Binding this site on a bacterial histidine kinase means satisfying several kinds of chemistry at once. Arginines, acidic side chains and exposed nonpolar groups lie close together on its helices and loops, and an antibody that covers them must compensate for the water it strips from each charge.

The target sequence is: MRITDVINHKGSAVVTARPDDDVAHLVGLLTDNNIGAVVVAGAHGDVAGIVGERDVVRALARFGAEVLGMPISAIMTPEVHTCGMDDDLADIAATMTELRIRHIPVLVDGHLAAIVSIGDLVKNRIDQLQSEQEHLVNYLHG

The starting antibody Fv is: VH: QVQLVQSGAEVKKPGASVKVSCKAFGYTFIYYDIHWVRQAPGQGLEWVGWINAYDGATNYAQKFQGRVTMTRDTSISTAYMELSRLRSDDTAVYYCARADGPEWALDIWGQGTMVTVSS VL: DIQMTQSPSSVSASVGDRVTIACRASESILKFLNWYQQRPGKAPQLLIYAADDLQSGVPSRFSGSGSGTDFTLTINSLQPEDFATYYCQQDKGFRWTFGGGTKLEIK

Folding the sequences together gives this model.
């Protein structure tokens, strides 16, 4: 199974923010798009980092309401691991588990193409196992 | 390799100022904060303050307000701490250290800069 | 500012012992508490962040626990290289403070 198989199933739309957008803007992006994380794109279209709901909650606990005016770069995870479309899904899942990564950006020729969550990988594995179960049931009835 | 390299030891007289540099290698300087921590001989660690490398915003320990200035030069990935109106009890090793946003722990430390204030 | 009180100020122990170091904050810091090891003549090194998360490369004999105001660092099977001074440090808000340190001497 490849990362491209997950992307084909879930879609490739990616919501981004800039490092100097404030946390209030981030909260709006997460809510308006019903997503748990966004990719932070640097000035050159590079992946500067990733930031999500968990980061906002921890930052609110740390700084209080003042965090809403802080830049996203202050609370994001910088220099994140990325993957490619042809990467093996099991290898990426192992990397995400080892490094405690909940989301991983997908690059094509150095450009952001998609984002994959640990939940996307779990859903893909459940769907795969259900398909295998259906094939076994059909074989036994044949 | 990720590292912070500090300027060399300084000997100063009371009343003078000192400026210590901290150059970052192996990572994207503007996405991490730089903290300054000092340690007088035989004493514990004392937090001096921090600077956000992206926008230059600073926060200082109350004890150092009015005497410390932290700056950075993003073009050479270098942070600076300047301490003015030095006194003998400012004699210490001064460390810079890096923190990232989500964990804020000081994960990479410079080697330290000894500043000696004596008449 | 938030005061951090470490105890004991020093402890002597033998290789293989279990050692516990305490750290108390003057007000709740949730889990915004880090532990550092400093060997003689060296810069400090991060051991534990967020009260109980082990930094990459740190041996599993080190562990942290606590939240709110009371925190502990535990070394479960003391090794000769653990001879060092240990500092807790709170990172809640914009002004940080260290504990006074605990010197661990190996017999």
């Amino acid at each position: 199974m490849r990362i491209t198989d997950v992307i084909n199933h879930k879609g490739s739309a990616v919501v981004t923010a800039r490092p100097d957008d404030d946390v209030a803007h981030l909260v709006g992006l997460l809510t308006d798009n019903n997503i748990g994380a966004v990719v932070v794109a640097g000035a050159h279209g590079d992946v500067a980092g990733i930031v999500g709901e968990r980061d906002v909650v921890r930052a609110l606990a740390r700084f209080g309401a003042e965090v809403l005016g802080m830049p996203i770069s202050a609370i994001m995870t910088p220099e994140v691991h990325t993957c490619g479309m042809d990467d093996d899904l099991a290898d990426i899942a192992a990397t995400m588990t080892e490094l405690r990564i909940r989301h991983i950006p997908v690059l094509v020729d150095g450009h952001l193409a998609a984002i994959v969550s640990i939940g996307d990988l779990v859903k893909n594995r459940i769907d795969q196992l259900q398909s295998e179960q259906e094939h076994l049931v059909n074989y036994l009835h044949g | 390799q990720v590292q912070l390299v500090q300027s060399g030891a300084e000997v100063k007289k009371p009343g003078a100022s000192v400026k210590v540099s901290c150059k970052a290698f192996g990572y994207t300087f503007i996405y991490y904060d730089i903290h300054w921590v000092r340690q007088a001989p035989g004493q514990g660690l004392e937090w001096v303050g921090w600077i956000n490398a992206y926008d230059g915003a600073t926060n200082y320990a109350q004890k150092f307000q009015g005497r410390v200035t932290m700056t950075r030069d993003t073009s050479i990935s270098t942070a600076y701490m300047e301490l003015s109106r030095l006194r003998s009890d400012d004699t210490a090793v001064y460390y810079c250290a890096r923190a990232d946003g989500p964990e804020w722990a000081l994960d990479i430390w410079g080697q330290g800069t000894m500043v000696t204030v004596s008449s | 500012d938030i005061q951090m009180t470490q105890s004991p100020s020093s402890v002597s122990a033998s290789v293989g012992d279990r050692v516990t170091i305490a750290c108390r904050a003057s007000e709740s810091i949730l889990k915004f508490l880090n532990w550092y090891q400093q060997r003689p003549g060296k810069a400090p090194q991060l051991l534990i962040y967020a009260a109980d998360d082990l930094q990459s490369g740190v041996p599993s004999r080190f562990s942290g626990s606590g939240s709110g105001t009371d925190f502990t660092l535990t070394i479960n099977s003391l090794q000769p290289e653990d001879f060092a001074t240990y500092y807790c440090q709170q990172d809640k808000g914009f002004r940080w403070t260290f504990g006074g340190g605990t010197k661990l001497e190996i017999k």

Every structure and outcome here is a computed prediction, and none comes from an experiment. Numbering runs sequentially along each chain. Antibody residues are marked VH or VL, and unmarked residues belong to the target. Each mutant is made from the incumbent, the best design so far, and compared with it.

## Mutant 1

What do VH N52F and VH E103D do together?

They are predicted to improve binding, and both pass into the new incumbent. In CDR-H2, VH Asn52 only grazes Ala74, whereas phenylalanine rests against Ser73 and Ala74. In CDR-H3, the shorter VH Asp103 keeps the glutamate's salt bridge to Arg58 and backbone hydrogen bond to Arg62. The added ring contact is a plausible source of the gain, though neither substitution is tested alone.

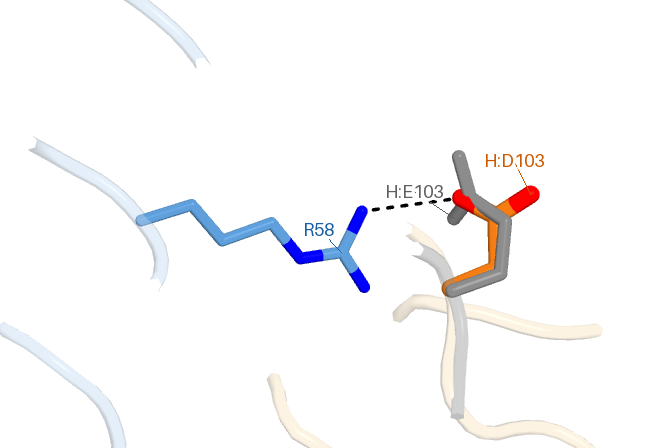
VH E103D beside Arg58, with the old side chain gray, the new one orange and the target blue. Only one of the repeated predictions is pictured each time, with dashes for its possible hydrogen bonds; some don't hold up in repeat predictions, and the text doesn't count them.

## Mutant 2

How does VH Y32V fare with VH Y54N?

The pair is predicted to weaken binding greatly, so the incumbent stays. VH Tyr32 lies against Pro78 and Glu79 and hydrogen-bonds to the latter, while VH Tyr54 covers Pro19 and Asp20. The mutant cannot be placed reliably, but smaller side chains would probably leave both loop patches less covered.

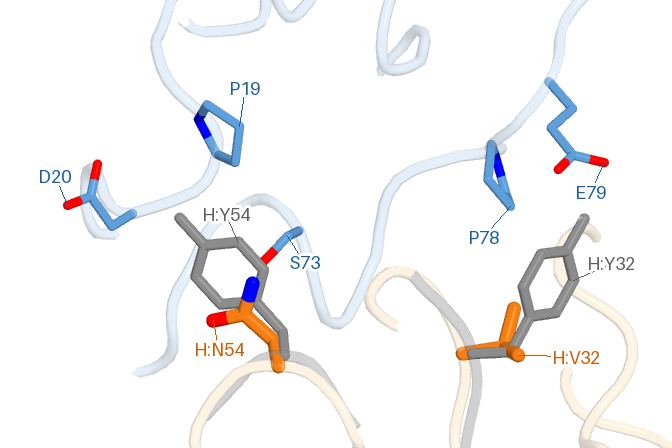
VH Y54N and VH Y32V overlaid on the incumbent's pose, near Pro19, Asp20, Pro78 and Glu79.

## Mutant 3

What follows from VL F32Q and VL G93D?

This mutant is computed to be highly unfavorable and is set aside. VL Phe32 leans on Ala61 and Arg62, and VL Gly93 shares a backbone-to-backbone hydrogen bond with Arg62. With no dependable new structure, the reasons are inferences: glutamine lacks the flat nonpolar face, and a side chain replacing glycine may disturb the close backbone approach.

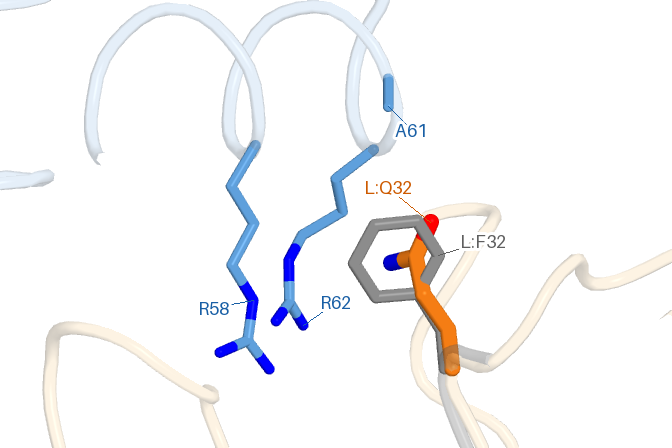
VL F32Q overlaid on the incumbent's pose, with Arg58, Ala61 and Arg62.

## Mutant 4

What happens with VH Y32L and VL F94T?

They are predicted to impair binding severely, and neither is kept. VL Phe94 nestles against Phe63, Glu66 and Met70, a patch that threonine is probably too small to span. Leucine cannot reproduce the hydrogen bond from VH Tyr32 to Glu79. The mutant's own contacts are uncertain.

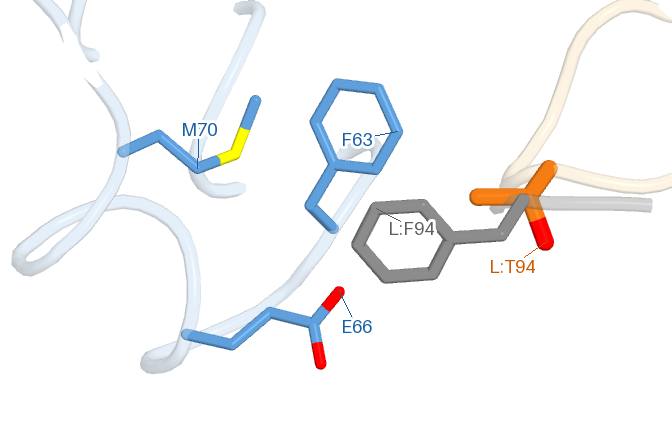
VL F94T with Phe63, Glu66 and Met70.

## Mutant 5

Where do VH D103F and VL F94L leave the design?

The combination is predicted to be very damaging, leaving the incumbent in place. Phenylalanine has no charge to sustain the salt bridge between VH Asp103 and Arg58, and leucine removes the VL ring next to Phe63. No trustworthy pose emerges, and either loss could be responsible.

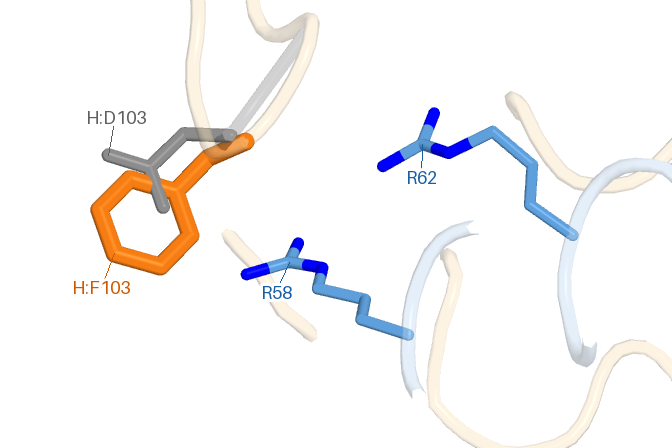
VH D103F superimposed on the incumbent's pose, near Arg58 and Arg62.

## Mutant 6

What is the effect of VH D103Q with VL D53Y?

Together they are predicted to diminish binding sharply, and both are dropped. In the incumbent, VH Asp103 pairs with Arg58 and VL Asp53 with Arg100. Although the new geometry is unresolved, neutral replacements can form neither salt bridge, which suggests that charge pairing matters here.

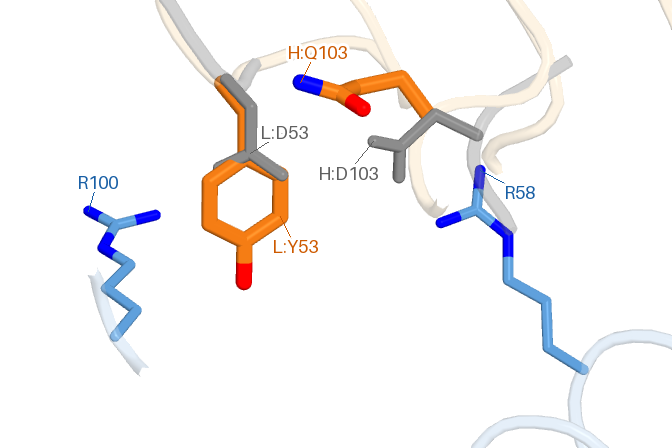
VH D103Q and VL D53Y overlaid on the incumbent's pose, with Arg58 and Arg100.

## Mutant 7

How do VH Y31W and VH W104T compare with the incumbent?

They are computed to be far less favorable and are not retained. VH Tyr31 fits among Pro19, Ala48, Met76 and Pro78, while VH Trp104 lies across Arg62 and Phe63. A larger ring may crowd the first site and threonine may underfill the second, but the model is too uncertain to show either.

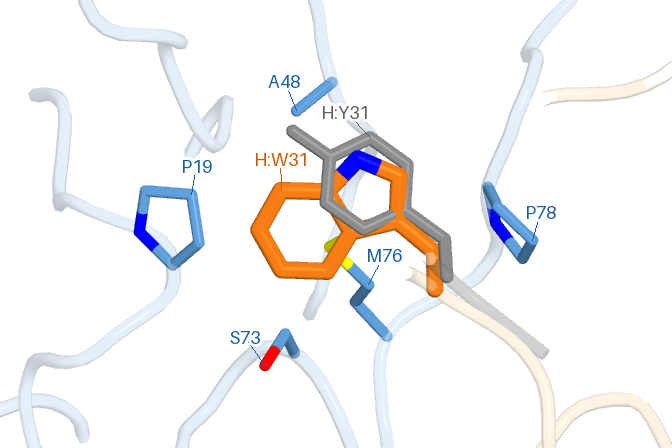
VH Y31W placed on the incumbent's pose, among Pro19, Ala48, Met76 and Pro78.

## Mutant 8

What comes of VH Y31K plus VH D103Y?

Binding is predicted to weaken drastically, and the incumbent holds. Lysine would bring a charge into the nonpolar surroundings of VH Tyr31, while replacing VH Asp103 would deprive Arg58 of an acidic partner. Both arguments rest on the old contacts, since the mutant has no convincing pose.

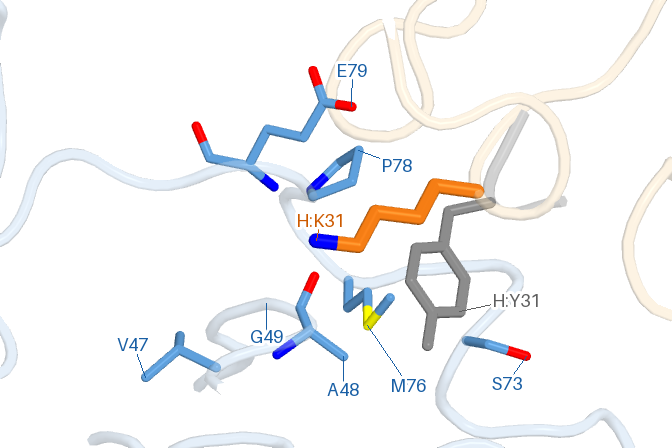
VH Y31K overlaid on the incumbent's pose, near Ala48, Met76, Pro78 and Glu79.

## Mutant 9

How does the site respond to VL G93S and VL F94L?

The pair is predicted to be highly damaging and is discarded. These CDR-L3 neighbors normally provide a backbone hydrogen bond to Arg62 and a ring against Phe63, Glu66 and Met70. Their new arrangement is unclear, but serine may restrict the loop's shape, and leucine offers less flat surface.

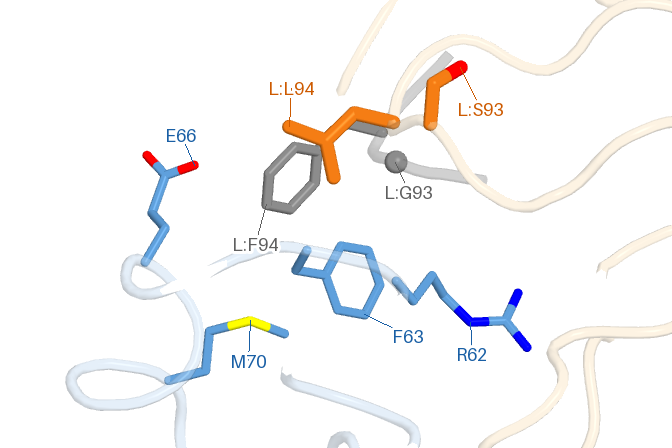
VL F94L and VL G93S set on the incumbent's pose, with Arg62, Phe63, Glu66 and Met70.

## Mutant 10

What do VH Y27N and VH W104F bring?

They are predicted to impair binding greatly, so nothing carries forward. VH Tyr27 merely brushes Glu79, whereas VH Trp104 sits against Arg62 and Phe63. That makes the smaller ring in CDR-H3 the likelier cause, though no reliable structure confirms it, and the tyrosine could help shape its own loop.

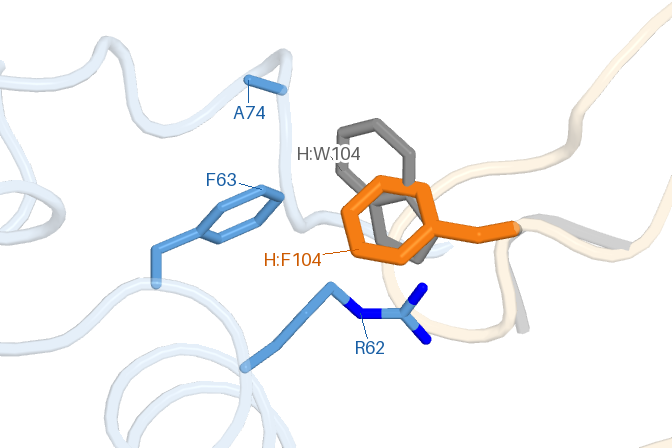
VH W104F overlaid on the incumbent's pose, with Arg62, Phe63 and Ala74.

## Mutant 11

What results from VH Y32S with VH G101F?

The outcome is computed to be strongly unfavorable, and the incumbent remains. Serine probably falls short of the contacts VH Tyr32 makes with Pro78 and Glu79. VH Gly101 skims Ala74, Ile75 and Met76, where there may be no room for a ring. The mutant's placement is too doubtful to check this.

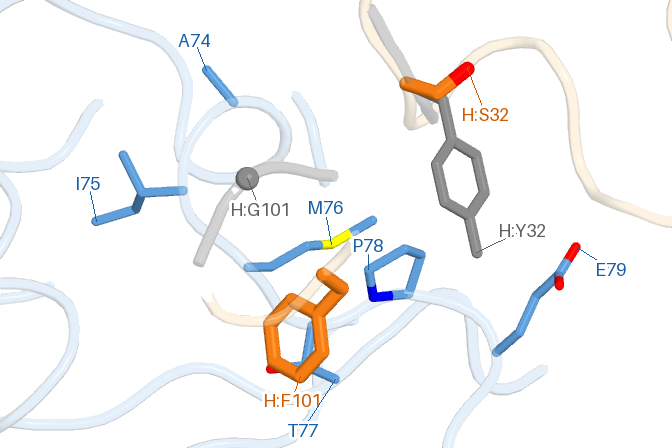
VH G101F and VH Y32S superimposed on the incumbent's pose, along Ala74 through Glu79.

## Mutant 12

How do VH Y27R and VH W104L perform?

They are predicted to diminish binding steeply and are left behind. Arginine could in principle turn a glancing contact with Glu79 into a salt bridge, but no credible pose supports one. Leucine, like threonine and phenylalanine before it, offers Arg62 and Phe63 less surface than VH Trp104, which may explain the loss.

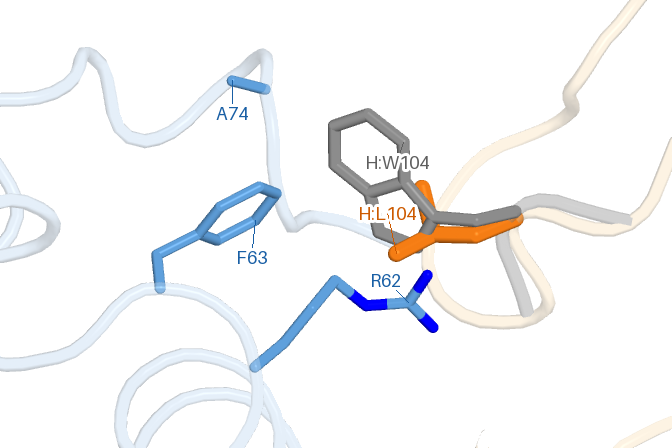
VH W104L placed on the incumbent's pose, beside Arg62, Phe63 and Ala74.

## Mutant 13

What about VH Y27W with VH Y31K?

This pairing is predicted to weaken binding severely, so the incumbent is unchanged. VH Tyr27 is peripheral, while VH Tyr31 occupies the nonpolar patch around Ala48 and Met76. The new contacts are unknown. Lysine again seems ill suited to that patch, although it is never tested alone.

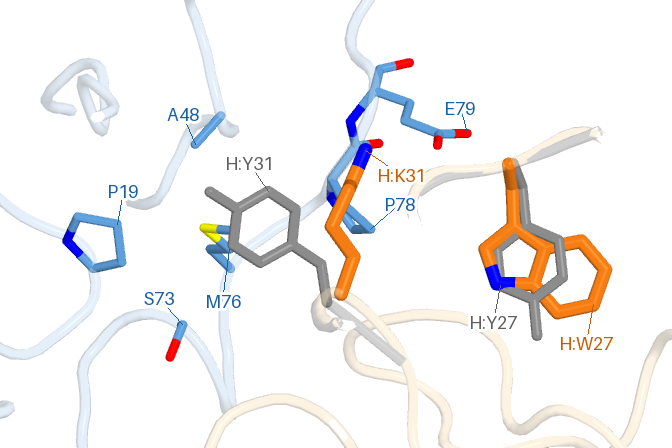
VH Y31K and VH Y27W overlaid on the incumbent's pose, near Pro19, Ala48, Met76 and Glu79.

## Mutant 14

What happens with VH F52H and VL K31D?

They are predicted to boost binding, and this mutant becomes the incumbent. VH His52 preserves the phenylalanine's contacts with Ser73 and Ala74 and adds a hydrogen bond to Ser73. VL Lys31 has no consistent partner, but aspartate there forms a salt bridge with Arg58. VH Tyr54 also gains contact with Ser73. A polar ring beside a hydroxyl and an acid beside an arginine both make chemical sense, and the credit cannot be divided.

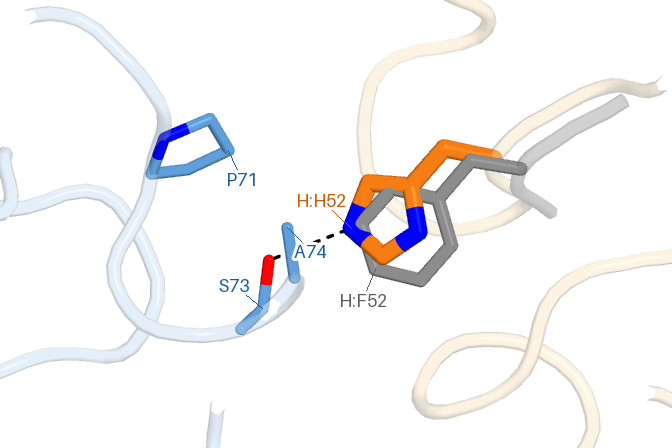
VH F52H with Pro71, Ser73 and Ala74.

## Mutant 15

What is the effect of VL F32L and VL F94L?

They are predicted to impair binding, and neither is adopted. VL Phe32 reaches Arg58, Ala61 and Arg62, but leucine keeps only Arg62. Likewise, VL Leu94 keeps Phe63 and loses Glu66 and Met70. The salt bridge from VL Asp31 to Arg58 disappears, as does the packing of VH Tyr32 against Glu79. A new backbone hydrogen bond from VH Pro102 to Arg58 and contact between VL Leu30 and Ala61 apparently do not compensate. Nonpolar character alone seems insufficient in at least one of these positions.

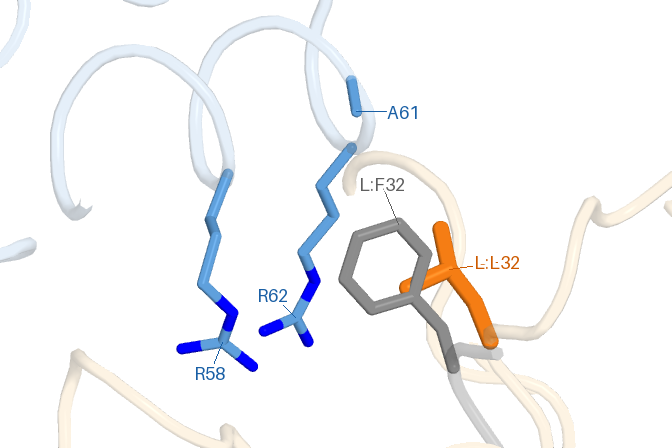
VL F32L with Arg58, Ala61 and Arg62.

## Mutant 16

How does VH Y32V fare with VH Y54R?

The pair is computed to be very unfavorable, and the incumbent stands. VH Arg54 stays against Pro19 and gains a salt bridge to Asp20, but loses the tyrosine's contact with Ser73. VH Val32 keeps Pro78 and lets go of Glu79. VH Thr28 also loses its hydrogen bonds to Glu79, and VH His52 its contact with Ala74, while VH Arg98 pairs with Glu79 and VL Leu30 meets Ala61. The new salt bridges seem a poor exchange for fitted rings and hydrogen bonds.

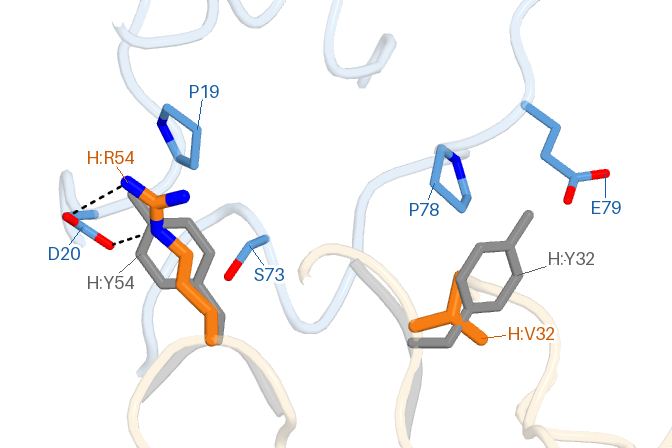
VH Y54R and VH Y32V with Pro19, Asp20, Ser73, Pro78 and Glu79.

## What the predictions favor

The best design is mutant 14, which differs from the start by VH N52H, VH E103D and VL K31D. It is predicted to bind far better than the start, with moderate confidence in the modelled interface.

Its sequence is: VH: QVQLVQSGAEVKKPGASVKVSCKAFGYTFIYYDIHWVRQAPGQGLEWVGWIHAYDGATNYAQKFQGRVTMTRDTSISTAYMELSRLRSDDTAVYYCARADGPDWALDIWGQGTMVTVSS VL: DIQMTQSPSSVSASVGDRVTIACRASESILDFLNWYQQRPGKAPQLLIYAADDLQSGVPSRFSGSGSGTDFTLTINSLQPEDFATYYCQQDKGFRWTFGGGTKLEIK

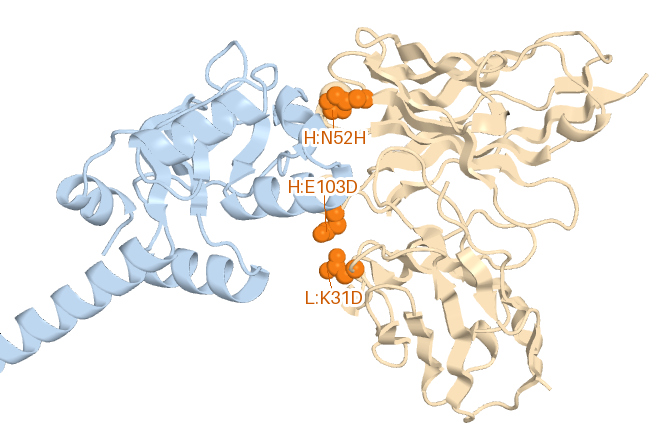
The final complex, with the target pale blue, the antibody pale orange and side chains that differ from the start as orange spheres.

The predictions favor acids facing the target's arginines: VL Asp31 at Arg58 and VL Asp91 at Arg62, with VL Gly93 bonding to the Arg62 backbone. An acid at VH 103 also appears preferable, although its earlier salt bridge is not among the final contacts.

They also favor broad aromatic surfaces. VH Trp104, VL Phe32 and VL Phe94 cover the region around Arg62 and Phe63, VH Tyr31 meets Ala48 and Met76, and VH Tyr54 covers Pro19 and Asp20. Polar groups are matched with hydrogen-bonding partners: VH His52 for Ser73, and VH Thr28 and VH Tyr32 for Glu79.

Because the substitutions come in pairs, each position's preference remains an inference. On that basis, the predictions argue against shrinking the tryptophan, tyrosines and phenylalanines of this interface, neutralizing the acids, putting lysine at VH 31, or adding side chains at VL Gly93 and VH Gly101.